# Shaping a minibinder for a RimI-like enzyme

Our target is a Marinomonas enzyme resembling RimI, the acetylase of ribosomal protein S18. The site combines a helical face, carrying both aromatic and charged side chains, with neighbouring strands and loops.

Here is the target, possibly one domain of the full protein: MRIRTATFNDLDKMAYLSAQIQQDQYEFEPELFLVPDDVGDKEYKRYWKQILNGKDNRVFVAEIDGDIKGYISAHIIRFNMPFMVSKNLGRIGTIVVSRTMQRSGVGRSLSEHAEQWLISVGAEAVALEVLEKNKDAQSFYTTQGYRARTRTLSKNLSEH

And here is our 64-residue starting binder: MNEQLEKVKEIYEKYLKNGGKLTEDDRAFVKGFARTAAMDGDMIYVQQLAPQEVVKFIQEVAKQ

The two are predicted to dock like this:
Amino acid sequence: MRIRTATFNDLDKMAYLSAQIQQDQYEFEPELFLVPDDVGDKEYKRYWKQILNGKDNRVFVAEIDGDIKGYISAHIIRFNMPFMVSKNLGRIGTIVVSRTMQRSGVGRSLSEHAEQWLISVGAEAVALEVLEKNKDAQSFYTTQGYRARTRTLSKNLSEH
Amino acid sequence: MNEQLEKVKEIYEKYLKNGGKLTEDDRAFVKGFARTAAMDGDMIYVQQLAPQEVVKFIQEVAKQ
């Protein structure tokens, strides 16, 4: 297994894997997310072509036997607000591992590599979002030293 | 994020200058930015980094 920076040649496989995570989000929370479509795939590739590996973001891919089995996107947010504890906040955006490679250490290797990059660009902390119903992702990040800091609570008002 | 948000601000200025019109490339960029920020849970940070009129522009274009 090799973790490397993504290139433009990886965009089609990244879009395919992105559709997997969008399907998973829909299955966890069908009231919050829509099922992926082809228009979303076009917009995904068009945007990422323009921004791939800029000054403030990186994408890493996990390559196994010449095939991409997962990717992670990371970015840094720089604040100029005096009330913020951290001026440079690392973010994990998307992490996705092919369903056939889950629980094989690919996700951990991707996240460790992204965190090292975030350190190298001055991130003082790293944060991410995980769906409450996604218990596997919660366990994955807790094992790596993440802890929950906030919760978003909601209540439907338009049902019975 | 900062770099992409600066490009969105530039697109907003062009939009105002062009009588409220966007090229297809600029529309796609703003939509892609909005989708990525929403999926990552970053819209709260966008609201902290951008003027309110830019945030409203992003939300309006994302609906198109």

Every structure and binding effect here is computed rather than measured. Each mutant is built from, and compared with, the best design so far, the incumbent. Mutations are always in the binder.

## R35->K

We begin in helix 2, where R35 hydrogen-bonds to target Q22 and the backbone of G40. The R35->K mutant's modelled engagement with the target likely fades. Lysine keeps Q22 and pairs with target D37, but loses G40. Arginine's broader head may bridge this spot better in this background.

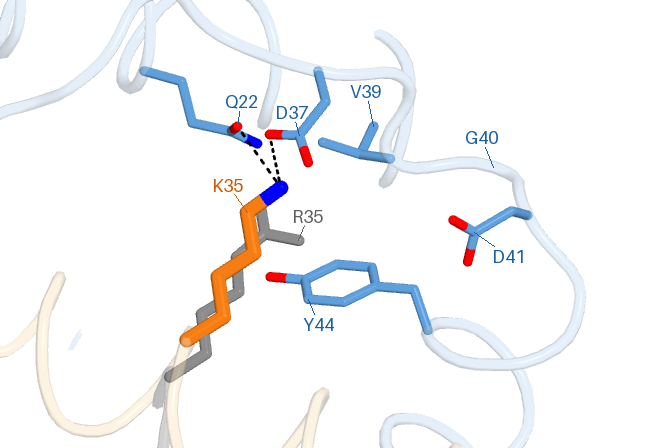
R35->K near target Q22, D37 and G40, with the old side chain gray, the new one orange and target residues blue. In every panel, a dashed line is a polar contact in that particular model; the text counts only contacts that most of the models share.

## I44->Q

I44, in helix 3, has no lasting contact with the target. Once I44->Q is in the sequence, predicted affinity is higher, and this mutant becomes the incumbent. Glutamine only grazes target E129. An amide plausibly suits an acidic neighbour, though that is thin evidence.

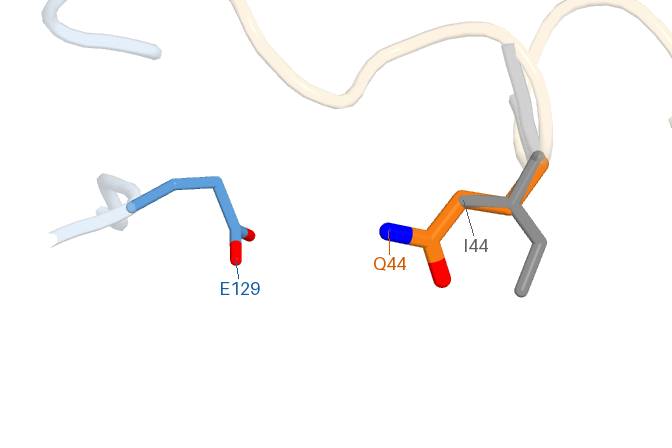
I44->Q beside target E129.

## A28->Q/R35->Y/T36->V/D40->E

Along helix 2, A28 touches target R46, R35 contacts Q22, G40 and D41, T36 hydrogen-bonds to Y44, and D40 lies against H75 and G93. In this model, the mutations appear to leave the binder far worse at binding. Q28 adds target E43, V36 meets Y47 and W48, and E40 bonds to S73 and T94, but Y35 gives up G40 and the D41 salt bridge. That loss may matter, but we cannot single it out.

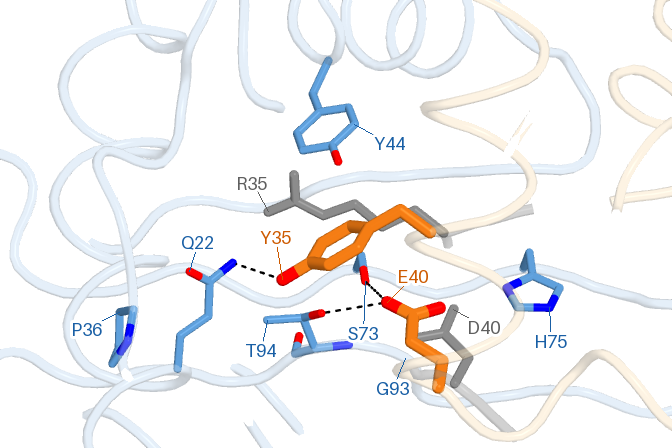
D40->E and R35->Y with target Q22, Y44, S73, H75 and T94.

## F29->N/G32->I

On the same helix, F29 rests on target Y47 and I51, while G32 skims Y44 and Y47. With F29->N/G32->I, binding is expected to decrease relative to the incumbent. N29 hydrogen-bonds to target R46 and Q50, and I32 presses on R46 and Y47. Either losing the ring or crowding the helices could be responsible.

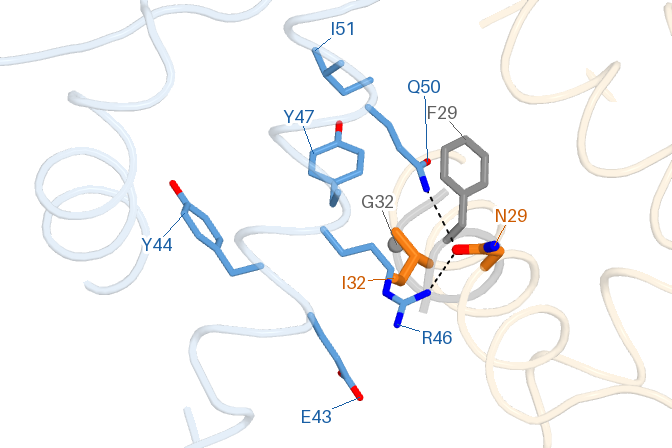
F29->N and G32->I facing target R46, Y47, Q50 and I51.

## F29->Q

Now F29, the partner of target Y47 and I51, changes alone. The predicted effect of F29->Q is that binding gets weaker. Glutamine keeps Y47 and bonds to target Q50, but leaves I51. A polar side chain probably covers this hydrophobic patch less well.

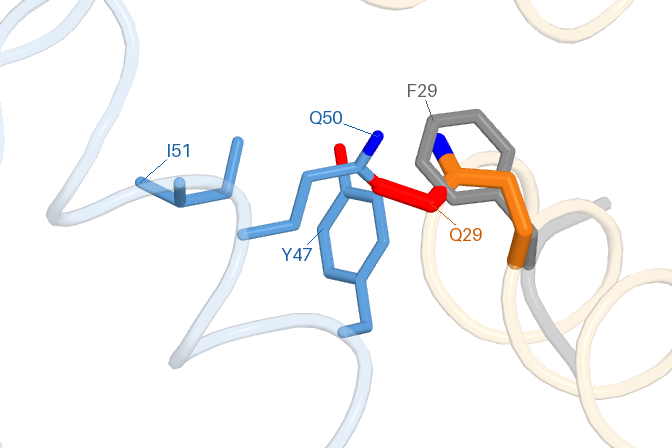
F29->Q with target Y47, Q50 and I51.

## E24->D

E24, in helix 2, only brushes target R46. Under E24->D, modelled binding is about the same, so the incumbent stays. Aspartate brushes R46 too, suggesting that the acid's length matters little at this edge.

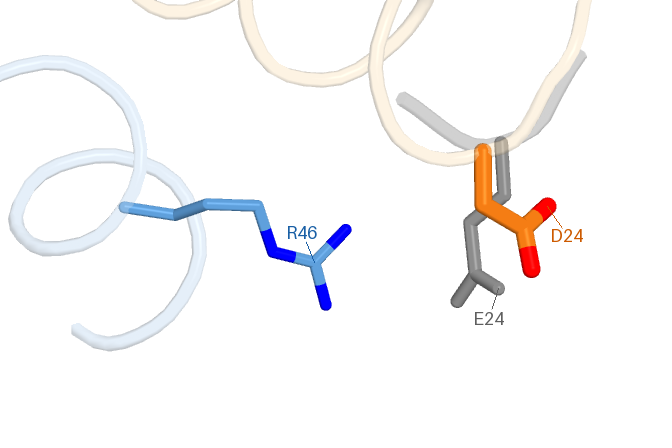
E24->D near target R46.

## N2->E

In the N-terminal loop, N2 leans on target R78 and hydrogen-bonds to its backbone. The N2->E mutant's engagement is predicted to weaken. Glutamate trades R78 for target I77 and sits near D56, where the like charges may repel.

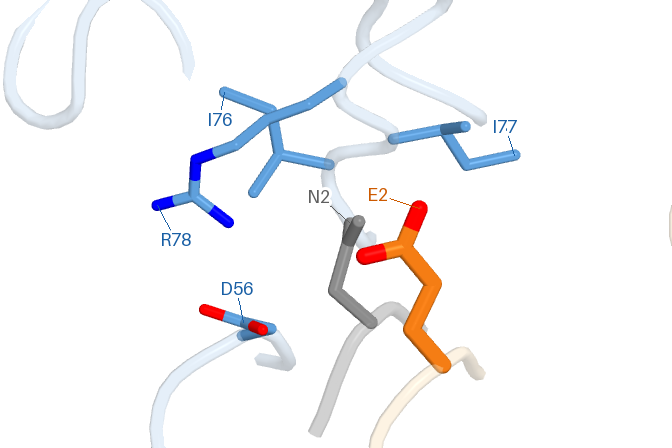
N2->E among target D56, I77 and R78.

## E24->Y/D42->N

E24 is marginal to target R46, whereas D42, in helix 3, hydrogen-bonds to target H75 and forms a salt bridge with R91. Once E24->Y/D42->N is in place, predicted affinity is much lower. Y24 settles against R46, while N42 keeps only a hydrogen bond to R91. The lost charge is a suspect, though two things changed.

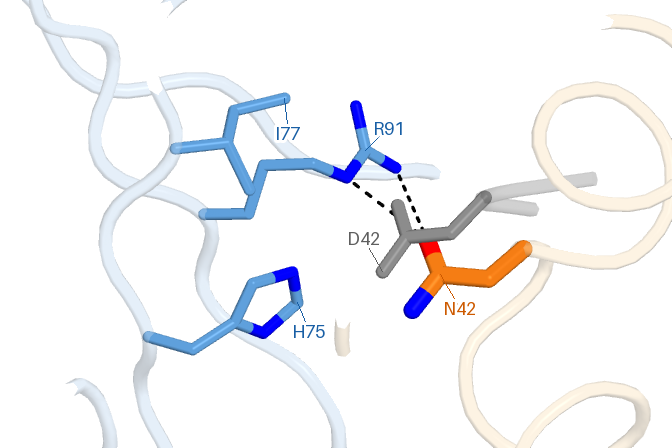
D42->N with target H75, I77 and R91.

## D42->E

Here D42, which links target H75 and R91, grows by one carbon. In this model, D42->E appears to leave the binder far worse at binding. Yet glutamate retains both bonds, so the contacts do not explain the drop. Perhaps only the shorter acid fits without strain.

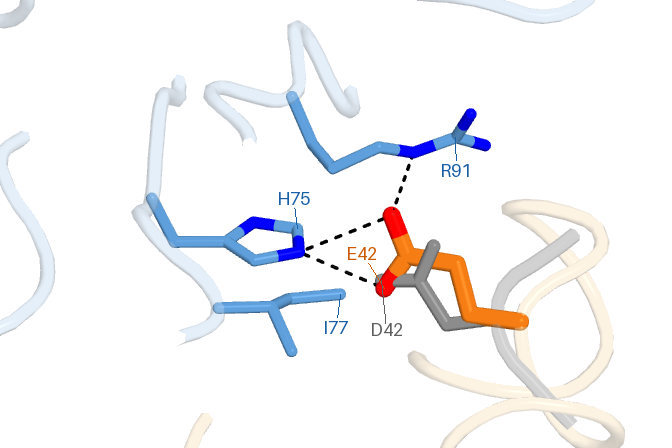
D42->E with target H75, I77 and R91.

## R35->K/D42->N

R35 contacts target Q22, P36, G40, D41 and Y44, while D42 holds H75 and R91. For this mutant, binding is expected to fall far below the incumbent's. K35 keeps just Q22 and D41, and N42 loses H75 and the salt bridge. Lysine alone had a milder predicted cost in the starting design, which again casts suspicion on position 42.

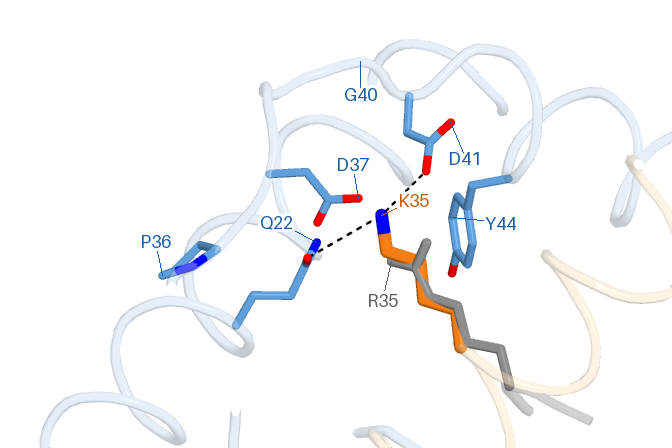
R35->K with target Q22, P36, G40, D41 and Y44.

## F29->W

We return to F29 and its seat on target Y47 and I51. The expected effect of F29->W is that binding gets weaker. Tryptophan keeps both partners and adds target Q50, so no contact lost here accounts for it. Phenylalanine may simply be the better size.

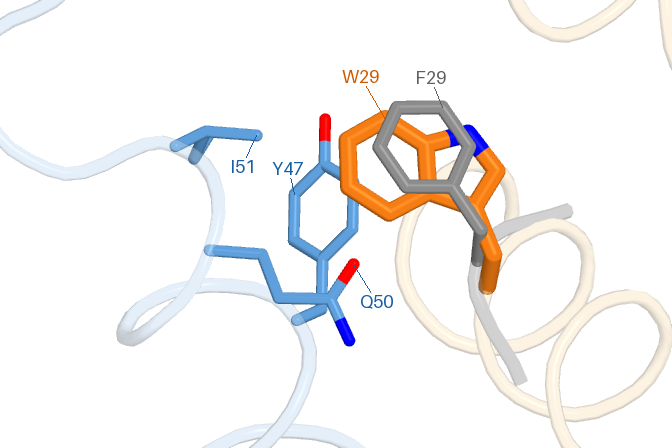
F29->W against target Y47, Q50 and I51.

## G32->K/Q48->Y

G32 lies lightly against target Y44 and Y47, and Q48, in helix 3, touches target F79. Under G32->K/Q48->Y, modelled binding is worse. K32 presses on both tyrosines and Y48 adds target F83, but binder K31 loses its salt bridge to target E43. That bridge also vanished in the I32 mutant, hinting that bulk here displaces helix 2.

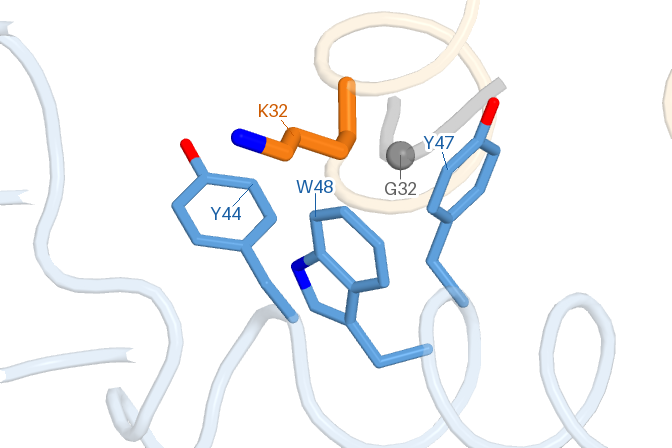
G32->K with target Y44, Y47 and W48.

## N2->K

Now N2, bonded to the backbone of target R78, takes a positive charge. The N2->K mutant's computed engagement fades sharply. Lysine abandons R78 and scarcely reaches target D56, while binder M1 leaves target I77. The terminus seems to lose a foothold without gaining another.

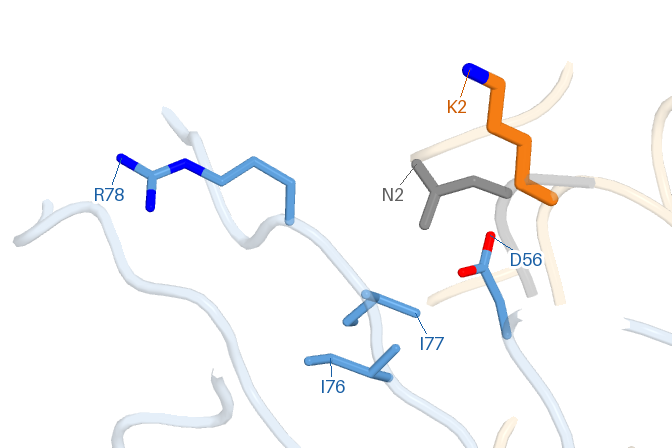
N2->K near target D56, I77 and R78.

## Q44->T/Q48->V

In helix 3, Q44 grazes target E129 and Q48 rests on F79. Once Q44->T/Q48->V is introduced, predicted affinity is lower. T44 finds no lasting partner, and V48 only skims target M81. These shorter, branched residues may lack reach, and both are less comfortable in a helix.

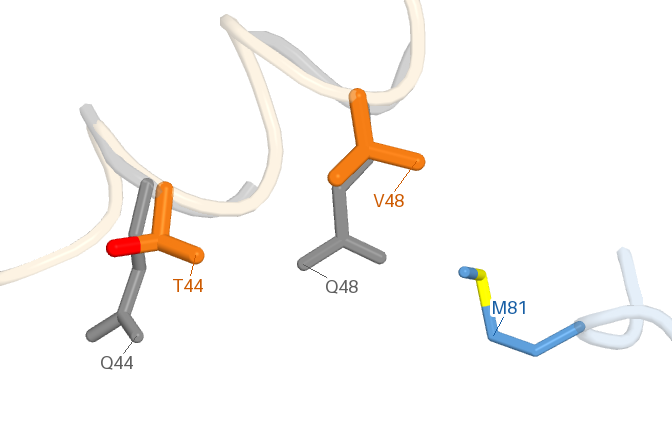
Q48->V and Q44->T near target M81, with the old binder laid onto the new pose.

## A28->M/T36->V

A28 touches target R46, and T36 hydrogen-bonds to target Y44. In this model, A28->M/T36->V appears to leave the binder better at binding, and it becomes the incumbent. M28 stretches across target K42, E43 and R46, while V36 nestles against Y44 and Y47. Added nonpolar contact probably helps, though we cannot divide the credit.

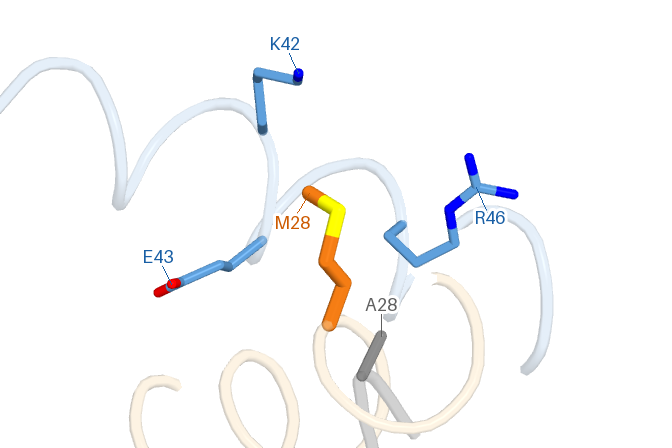
A28->M across target K42, E43 and R46.

## N2->W/M28->L/R35->K/Q48->N

In this incumbent, N2 bonds to target R78, M28 spans K42, E43 and R46, R35 contacts Q22, G40 and E43, and Q48 has no steady partner. With these mutations, binding is expected to increase, and all are carried forward.

W2 lies on target H75 and I77, while binder M1 takes over backbone bonding to R78. L28 keeps E43 and R46, K35 makes only glancing contacts, and N48 remains unengaged. The reseated terminus is a plausible cause, but no mutation is isolated, and K35 may merely be tolerated.

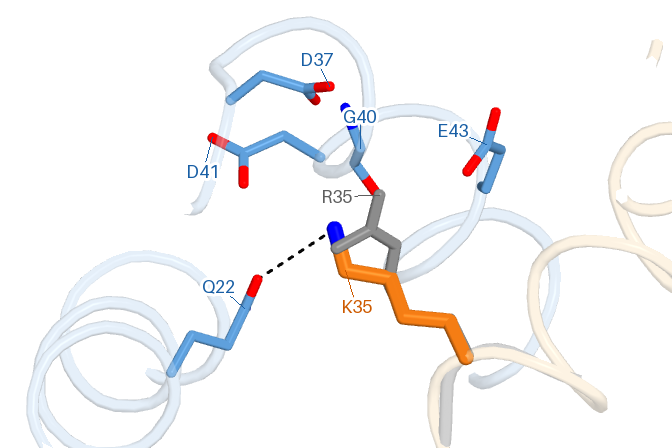
R35->K among target Q22, D37, G40, D41 and E43.

## What this target wants

That mutant is our best overall, with a confidently modelled interface and far better predicted binding than the start. It carries N2->W/A28->L/R35->K/T36->V/I44->Q/Q48->N.

Its sequence is: MWEQLEKVKEIYEKYLKNGGKLTEDDRLFVKGFAKVAAMDGDMQYVQNLAPQEVVKFIQEVAKQ

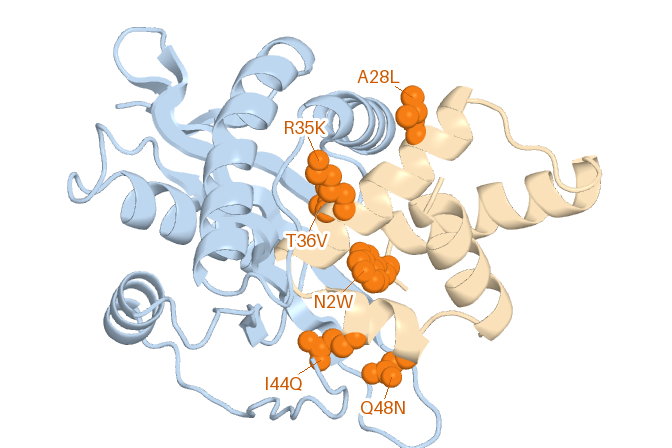
The final complex, target pale blue and binder pale orange, with side chains that differ from the start as orange spheres.

On the target's strands, the predictions favor aspartate at binder position 42, facing H75 and R91. Every mutant that replaces it fares far worse, even with glutamate. Binder D40 bonds to target R91 and T94, and Y45 and L49 cover target F79, though these two were never varied.

On the helical face, they favor phenylalanine at 29 against target Y47, over glutamine or tryptophan. Nonpolar residues at 28 and 36, and glycine at 32, also look suitable, on evidence from combined mutations only. Binder D25 and K31 supply matching charges for target R46 and E43.

At the edges, they favor glutamine at 44 near target E129, and disfavor glutamate or lysine at 2, where the best design has tryptophan. At 35, arginine beats lysine when tested alone, although the best design accommodates lysine. Throughout, the predictions favor side chains that fit, and added contacts alone are no guarantee.